# Side-chain swaps in a nanobody directed at a Pseudomonadota peroxidase

The surface covered by the starting nanobody was mainly a helical face of the target, a peroxidase from Pseudomonadota, with a hydrophobic patch bordered by basic residues.

Target sequence, possibly a single domain: MRGLKLSQLAGTWSRDQNFIAFLNATVSTGFGLGPDQRDPADHIRSTCRVASRRDLDTDPQAAITFDVAIRKPYMRWAEQCRNNPN

Starting nanobody: QVQLVESGGGSVQPGGSLRLSCVVSGYIDSIELIGWFRQVPGKGLEWVSGIFLSDDDEYYADSVKGRFTISQDNAKNTVYLQMNSLKPEDTAMYYCAAFVYDPRSGPVDSYWGKGTQVTVSS

Folding the sequences together gives this model.
Amino acid sequence: MRGLKLSQLAGTWSRDQNFIAFLNATVSTGFGLGPDQRDPADHIRSTCRVASRRDLDTDPQAAITFDVAIRKPYMRWAEQCRNNPN
Amino acid sequence: QVQLVESGGGSVQPGGSLRLSCVVSGYIDSIELIGWFRQVPGKGLEWVSGIFLSDDDEYYADSVKGRFTISQDNAKNTVYLQMNSLKPEDTAMYYCAAFVYDPRSGPVDSYWGKGTQVTVSS
């Protein structure tokens, strides 16, 4: 995970069904890839207060915010799901 | 409400060492990460290092890896930055910041200290 640029990670996760499930479970319902669904990429941008995911690679404060609000919570959730698959 | 107070700055010669302290008070149970940042007058803020308080996961900017070490002492509500092998380019005002996140409350909040000056010169 740490070998990828944050902008690439954000792009990959925005279309990942496991990440979308994480957002629906922890943030609110309605996230998905359809036209009437909440866009995970918009959620990442608004949470990190960036206009473009590229800013995650160049703005240190945005990068830290992504780690605090997106990456760490998702990794904790994913680890918990593996340990408790029900 | 979180308050942070940095200390430990000063003047040293190249190759010297300093240890910065960041004493945290207020509602500390909600803090996810404490980070160190630095700023040279006329330049942008640069991230230096961070530590996630729940699991001690440590992060470093490439420019300081191998020379700086971040750590915490939970009994004292203090985060440290041990700076070894200091270079003139490390000269800056150093700030600690606390990052608070609750997904139900909205975006990440940040709280900042007033800074402590580090000067590295012959």
């Amino acid at each position: 995970m740490r070998g990828l640029k944050l902008s690439q990670l954000a792009g990959t996760w925005s279309r990942d069904q496991n990440f979308i499930a994480f957002l629906n479970a922890t943030v609110s319902t309605g996230f998905g890839l359809g036209p009437d669904q909440r866009d995970p990429a918009d959620h990442i941008r608004s949470t990190c207060r960036v206009a473009s995911r590229r800013d995650l690679d160049t703005d240190p404060q945005a990068a830290i915010t992504f780690d605090v609000a997106i990456r760490k919570p998702y990794m904790r959730w994913a680890e918990q799901c593996r340990n408790n698959p029900n | 409400q979180v308050q942070l107070v940095e200390s430990g700055g000063g003047s040293v010669q190249p190759g010297g060492s300093l240890r910065l302290s960041c004493v945290v008070s207020g509602y500390i149970d909600s803090i996810e990460l404490i980070g160190w940042f630095r700023q040279v007058p006329g330049k942008g803020l640069e991230w230096v290092s961070g530590i996630f308080l729940s699991d001690d996961d440590e992060y470093y900017a490439d420019s300081v890896k191998g020379r700086f070490t971040i750590s915490q002492d939970n009994a004292k509500n203090t985060v440290y930055l041990q700076m070894n092998s200091l270079k003139p380019e490390d000269t800056a005002m150093y700030y600690c910041a606390a990052f608070v996140y609750d997904p139900r409350s909205g975006p990440v909040d940040s709280y900042w200290g007033k800074g402590t000056q580090v000067t590295v010169s012959s």

Target Ile64, Val68 and Ala69 formed the patch, with Lys72 and Arg76 beyond it and Arg49 on a nearby loop. Numbering is sequential along each chain and follows no antibody scheme. All structures and binding effects were computed rather than measured, and may be mistaken. Each mutant was made from the incumbent, the best design up to that point, and compared with it. Swaps always refer to binder residues.

## Leu33→Tyr and Ser110→Gln

Modelled in complex with the target, the Leu33→Tyr, Ser110→Gln mutant appeared to be a far stronger binder, and it became the incumbent. In CDR1, Leu33 had rested on target Val68, whereas the tyrosine lay against Ile64. In CDR3, Ser110 had only grazed target Gln61, but the longer glutamine hydrogen-bonded to it. Binder Phe37 also gained Gln61, while Trp47 left target Ile64 and Pro107 loosened from Arg49. Aromatic packing and greater polar reach may both have helped, but their shares could not be separated.

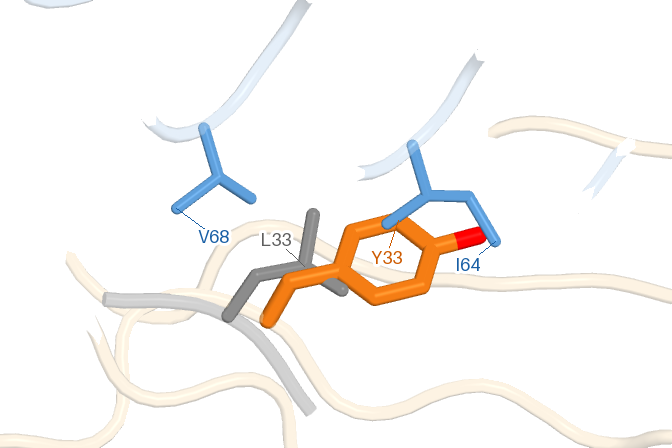
Leu33→Tyr near target Ile64 and Val68, with the old side chain gray, the new one orange and target residues blue. These views use one predicted model apiece and draw its polar contacts as dashes; only those that persist from model to model count as bonds in the text.

## Tyr33→Phe and Phe52→Trp

Predicted binding was impaired in the Tyr33→Phe, Phe52→Trp mutant. Phe33 touched target Val68 as well as Ile64, and Trp52 in CDR2 kept the phenylalanine's partners, Asp67, Val68 and Lys72. Some packing was gained elsewhere, but binder Glu32 lost its salt bridge to target Arg76, Tyr59 its hydrogen bond to Arg71, and Trp47 its contact with Pro60. The bulkier indole or the missing hydroxyl may have unsettled the fit.

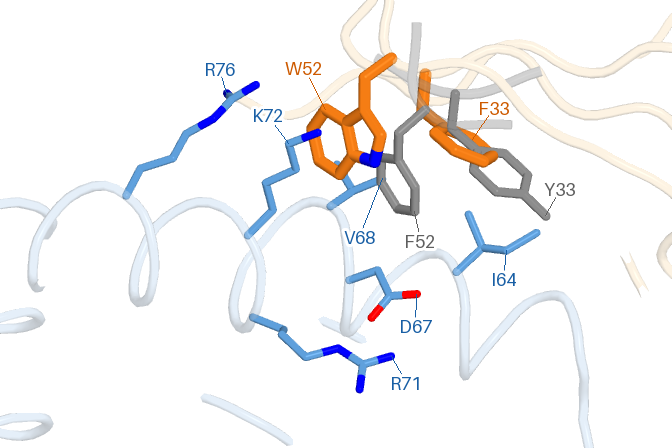
Phe52→Trp and Tyr33→Phe with target Ile64, Asp67, Val68, Arg71, Lys72 and Arg76.

## Tyr33→Ile and Tyr101→Trp

The computed effect of Tyr33→Ile with Tyr101→Trp on binding was strongly unfavorable. Tyr33 had covered target Ile64, and Tyr101 in CDR3 had covered Val68 and Ala69. The mutant could not be placed reliably, so its contacts were unknown. Trading one ring for a branched chain while enlarging the other could have spoiled the fit to the hydrophobic patch.

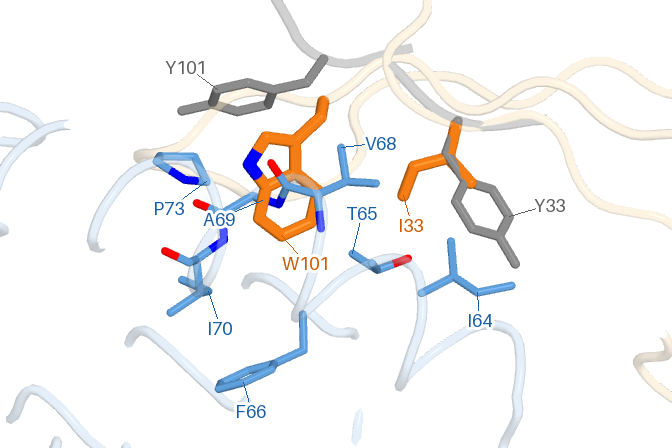
Tyr101→Trp and Tyr33→Ile laid onto the incumbent's pose, with target Ile64, Val68, Ala69, Pro73 and their neighbors.

## Asp57→Gly

In the modelled complex, the Asp57→Gly mutant seemed to bind about as well as the incumbent, which was retained. Glycine removed a CDR2 salt bridge to target Lys72, and the links from binder Glu32 to Arg76 and Tyr59 to Arg71 also disappeared. These polar contacts apparently contributed little, perhaps because water competes for them and binder Asp55 still paired with Lys72.

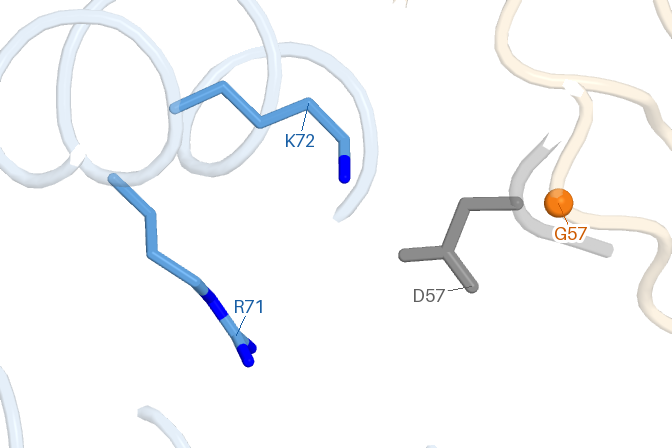
Asp57→Gly beside target Arg71 and Lys72.

## Tyr59→Lys and Val108→Phe

Binding was predicted to be severely impaired by Tyr59→Lys with Val108→Phe, and no dependable pose emerged. Tyr59 in CDR2 had hydrogen-bonded to target Arg71, and Val108 in CDR3 had sat against Thr65 and Val68. Lysine would bring positive charge toward a basic surface, and phenylalanine could crowd a site that suited valine. Either might explain the result.

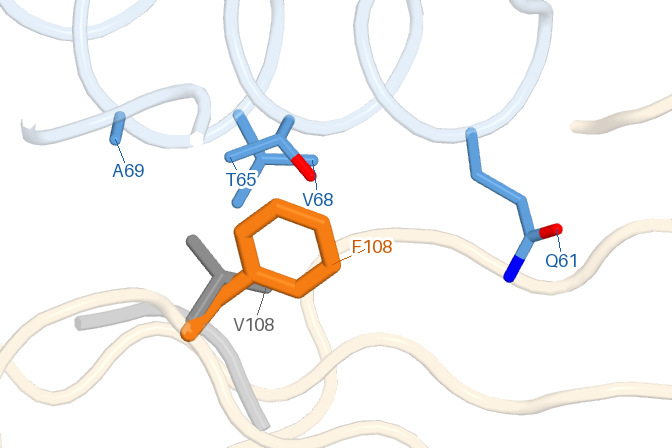
Val108→Phe laid onto the incumbent's pose, with target Gln61, Thr65, Val68 and Ala69.

## Ser54→Glu and Tyr59→Asn

Ser54→Glu with Tyr59→Asn had essentially no computed effect on binding and was not kept. Ser54 in CDR2 had hardly reached target Arg76, whereas glutamate formed a salt bridge with it. The shorter Asn59 gave up the hydrogen bond to target Arg71. The gain and loss may have cancelled, or both may have been minor.

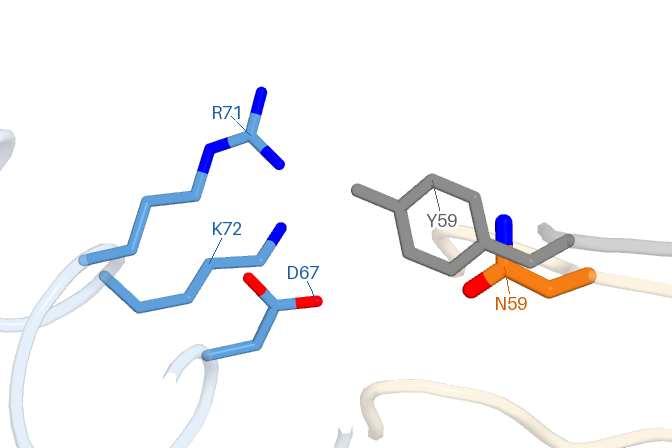
Tyr59→Asn near target Asp67, Arg71 and Lys72.

## Phe52→Leu and Ser54→Gly

The Phe52→Leu, Ser54→Gly mutant was modelled as a far weaker binder, with no trustworthy pose. Phe52 had spanned target Asp67, Val68 and Lys72, while Ser54 had merely brushed Arg76. Loss of the broad ring was the likelier cause, although glycine could also have loosened CDR2.

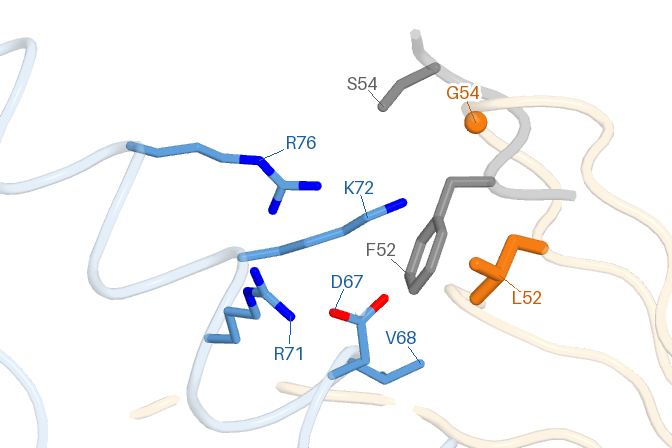
Phe52→Leu and Ser54→Gly with target Asp67, Val68, Arg71, Lys72 and Arg76.

## Tyr101→Trp

Predicted binding improved with Tyr101→Trp alone, and this mutant became the incumbent. The indole kept the tyrosine's contacts with target Val68 and Ala69 and extended to Pro73. The added nonpolar coverage apparently outweighed the loss of the salt bridge between binder Glu32 and target Arg76. The result also pointed to Ile33, alone or in combination, as the trouble in the earlier mutant containing Trp101.

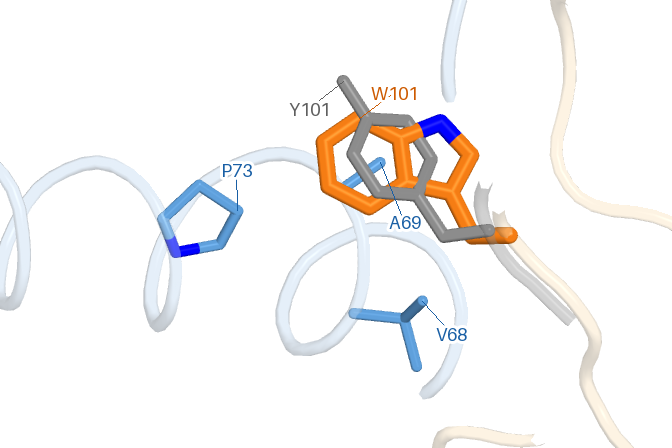
Tyr101→Trp with target Val68, Ala69 and Pro73.

## Leu53→Ile and Phe99→Tyr

The computed effect of Leu53→Ile with Phe99→Tyr on binding was unfavorable. Position 53 in CDR2 made no lasting target contact with either side chain. Phe99 in CDR3 had packed against target Gln61 and Ile64, but tyrosine kept only Ile64. This suggested a poorly accommodated hydroxyl, though an indirect effect of Ile53 remained possible.

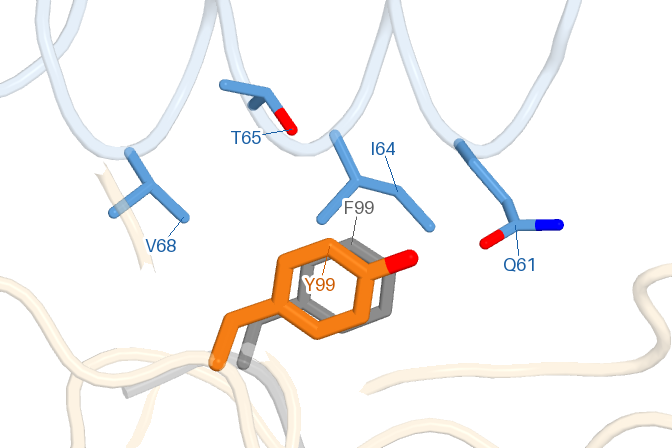
Phe99→Tyr with target Gln61, Ile64, Thr65 and Val68.

## Ser54→Asp and Trp101→Leu

Modelled with the target, the Ser54→Asp, Trp101→Leu mutant appeared to bind far more weakly and had no reliable placement. Ser54 had made no consistent contact in the incumbent, whereas Trp101 had covered target Val68, Ala69 and Pro73. Leucine is hydrophobic but was probably too small to replace that flat surface.

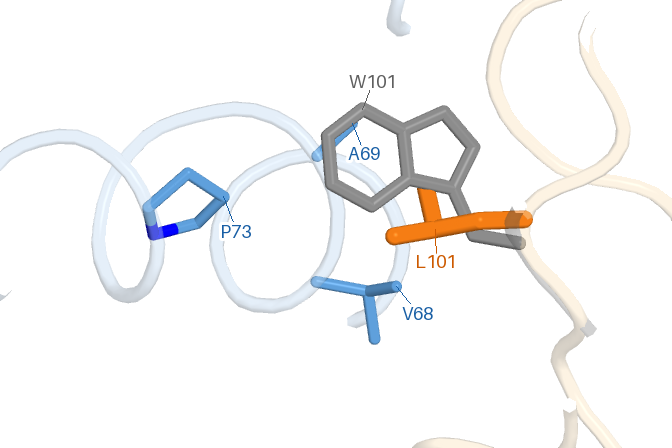
Trp101→Leu with target Val68, Ala69 and Pro73.

## Phe99→Tyr

Phe99→Tyr by itself impaired predicted binding. The ring again held target Ile64 and lost Gln61. The hydroxyl was thus sufficient to incur a penalty, plausibly because a polar group is costly to bury without a good partner, or because it displaced the ring.

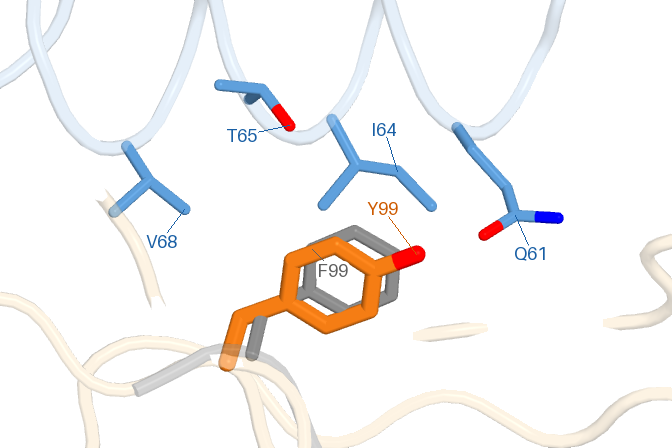
The single Phe99→Tyr swap beside target Gln61, Ile64, Thr65 and Val68.

## Glu32→Lys and Tyr59→Thr

The computed effect of Glu32→Lys with Tyr59→Thr on binding was negligible, and the incumbent stayed. Lys32 in CDR1 lost the glutamate's packing on target Val68. Thr59 only skimmed target Lys72, where tyrosine had touched Arg2 and hydrogen-bonded to Arg71. The pose also shifted: binder Tyr33 moved from target Ile64 to Val68 and Lys72, Trp47 moved from Pro60 to Lys72, and Phe37 left Gln61. The new packing may have offset the old.

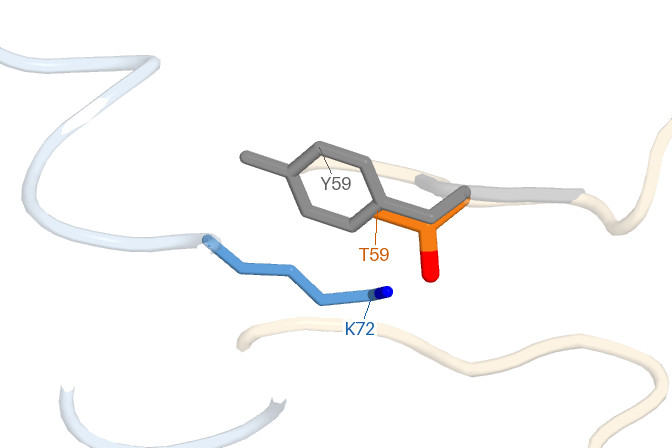
Tyr59→Thr near target Lys72, with the old binder laid onto the new pose.

## Ile31→Val and Ile34→Thr

The Ile31→Val, Ile34→Thr mutant was modelled as a stronger binder and became the incumbent. Neither CDR1 position touched the target consistently, before or after, so the contacts did not explain the gain. Smaller side chains may have changed how the loop presented Glu32 and Tyr33, but neither swap was tested alone.

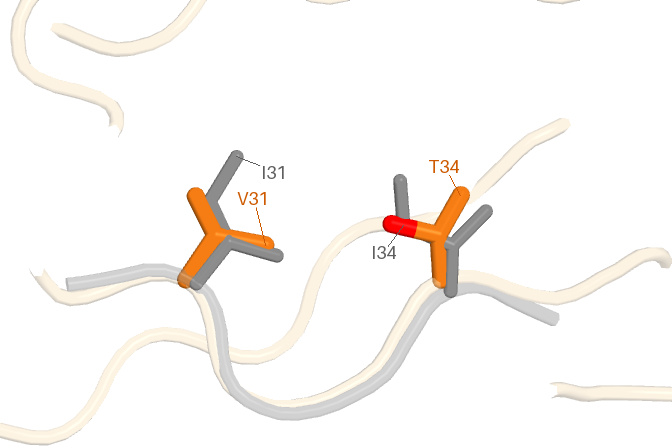
Ile31→Val and Ile34→Thr, with no target residue close enough to be drawn.

## Glu32→Lys and Phe99→Tyr

Binding was predicted to be impaired by Glu32→Lys with Phe99→Tyr. Lys32 kept the contact with target Val68, while Tyr99 retained Ile64 and exchanged Gln61 for Thr65. CDR3 gained contacts with a target loop: Pro107 packed against Arg49, Asp109 formed a salt bridge with it, and Val108 made a backbone hydrogen bond to Thr47. Binder Tyr59 lost its bond to target Arg71. The new loop contacts apparently did not repay the cost of Tyr99 and these other changes.

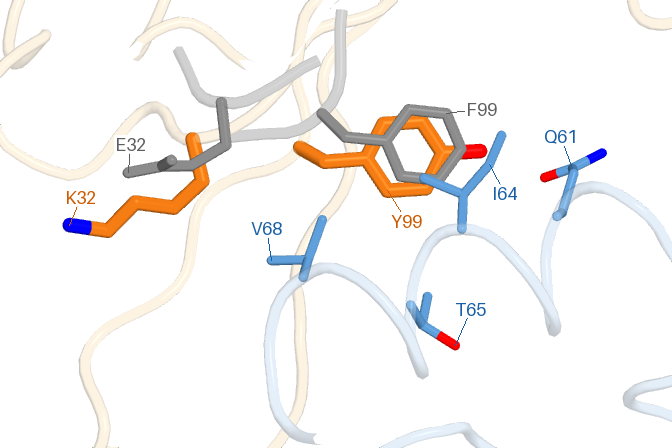
Phe99→Tyr and Glu32→Lys with target Gln61, Ile64, Thr65 and Val68.

## Ser54→Asp and Phe99→Tyr

Ser54→Asp with Phe99→Tyr had an unfavorable computed effect on binding. Like serine, Asp54 found no stable partner, and Tyr99 again kept target Ile64 but lost Gln61, which probably accounted for the decline. Because this mutant retained a pose with Asp54, Leu101 became the likelier cause of the earlier loss of placement.

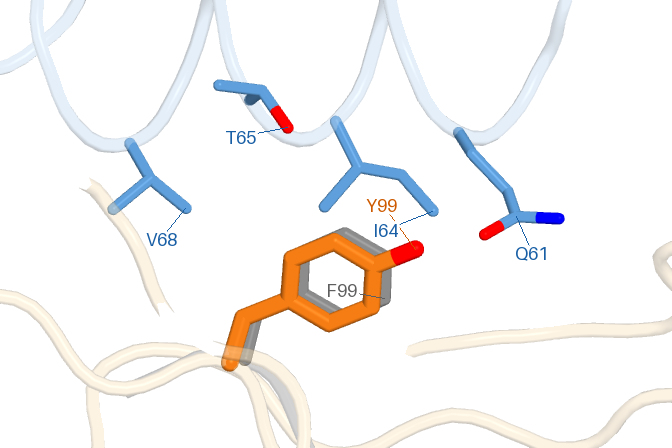
Phe99→Tyr in the Asp54 mutant, with target Gln61, Ile64, Thr65 and Val68.

## Phe99→Tyr and Gly106→Asn

In the modelled complex, the Phe99→Tyr, Gly106→Asn mutant seemed a weaker binder. Gly106 in CDR3 had no regular target contact, and asparagine only grazed target Thr47. Tyr99 retained Ile64 without Gln61, as it had alone. That glancing loop contact offered no evident compensation.

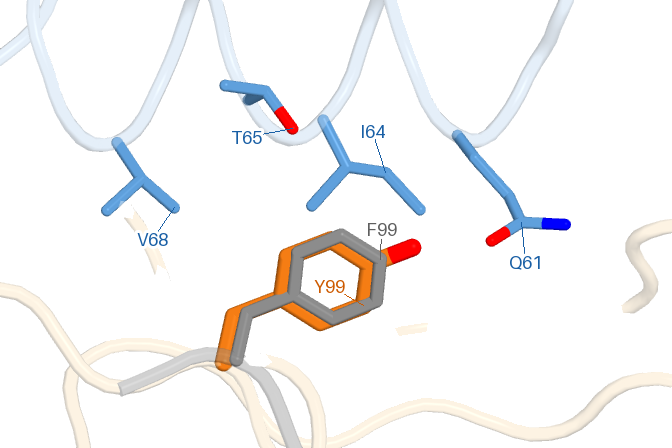
Phe99→Tyr in the Asn106 mutant, with target Gln61, Ile64, Thr65 and Val68.

## Asp29→Tyr and Gly106→Asn

Predicted binding was severely impaired by Asp29→Tyr with Gly106→Asn. Position 29 in CDR1 stayed off the target with either residue. Unlike glycine, Asn106 packed against target Arg49, and binder Val108 gained Ala69. However, binder Trp101 lost target Val68 and Pro73, and Phe37 lost Ile64. Replacing glycine may have reshaped CDR3 at the expense of the central packing, though Tyr29 could have contributed.

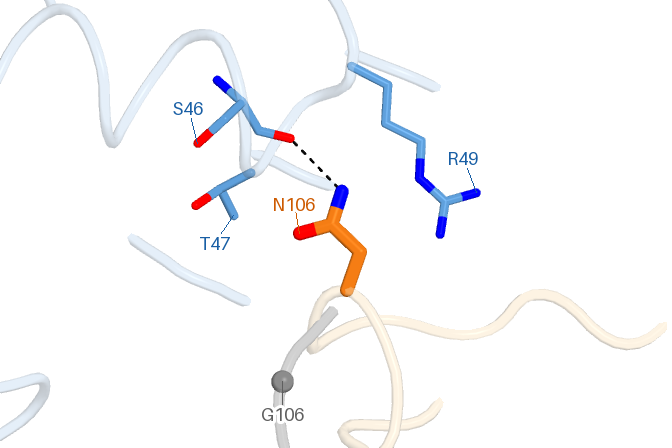
Gly106→Asn with target Ser46, Thr47 and Arg49, the old binder laid onto the new pose.

## Asp55→Tyr and Pro107→Tyr

The computed effect of Asp55→Tyr with Pro107→Tyr on binding was unfavorable. Asp55 in CDR2 had formed a salt bridge with target Lys72, whereas tyrosine lay against Lys72 and Arg76 and hydrogen-bonded to the latter. Position 107 in CDR3 made only marginal contact with target Arg49 either way, and binder Tyr59 lost its bond to Arg71. Removing the charge or the loop-stiffening proline may have cost more than the new ring supplied.

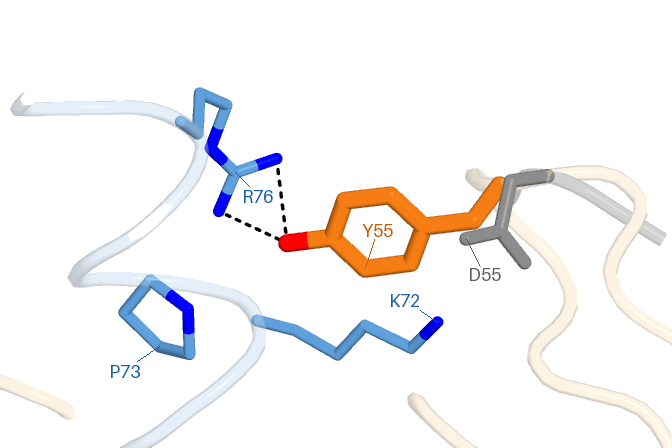
Asp55→Tyr with target Lys72, Pro73 and Arg76.

## The final design

The best design overall carried Ile31→Val, Leu33→Tyr, Ile34→Thr, Tyr101→Trp and Ser110→Gln. It was predicted to bind far better than the starting nanobody, and its interface was modelled with confidence.

Final sequence: QVQLVESGGGSVQPGGSLRLSCVVSGYIDSVEYTGWFRQVPGKGLEWVSGIFLSDDDEYYADSVKGRFTISQDNAKNTVYLQMNSLKPEDTAMYYCAAFVWDPRSGPVDQYWGKGTQVTVSS

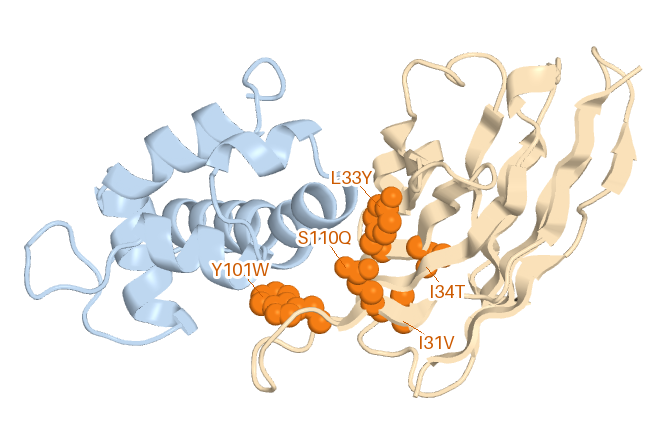
The whole final complex, with the target pale blue, the binder pale orange and side chains that differ from the start as orange spheres.

## What the target wants from a binder

The predictions favored aromatic coverage of the helical face from target Pro60 to Pro73. Binder Tyr33 covered Ile64, Phe99 and framework Phe37 covered Gln61 and Ile64, Phe52 spanned Asp67, Val68 and Lys72, and Trp101 reached across Val68, Ala69 and Pro73. Single swaps supported tryptophan over tyrosine at 101 and phenylalanine over tyrosine at 99. The compact Val108 fitted against target Thr65 and Val68. At one end, Gln110 and framework Trp112 rested on target Gln61, and framework Trp47 on Pro60. The smaller Val31 and Thr34 were favored as a pair, without direct contact.

The basic rim appeared more tolerant. Binder Asp55 and Asp57 paired with target Lys72, and Tyr59 with Arg71, but mutants lacking Asp57 or Tyr59 could match the incumbent in predicted binding.

The clearest thing to avoid was a hydroxyl on the ring at 99. On evidence from paired swaps, the predictions also disfavored aliphatic replacements for the rings at 33, 52 and 101, and gave reason for caution with extra bulk at 52 or 108, lysine at 59, and the loss of Asp55, Gly106 or Pro107. New contacts with the target loop around Arg49 brought no predicted net gain in the mutants that made them.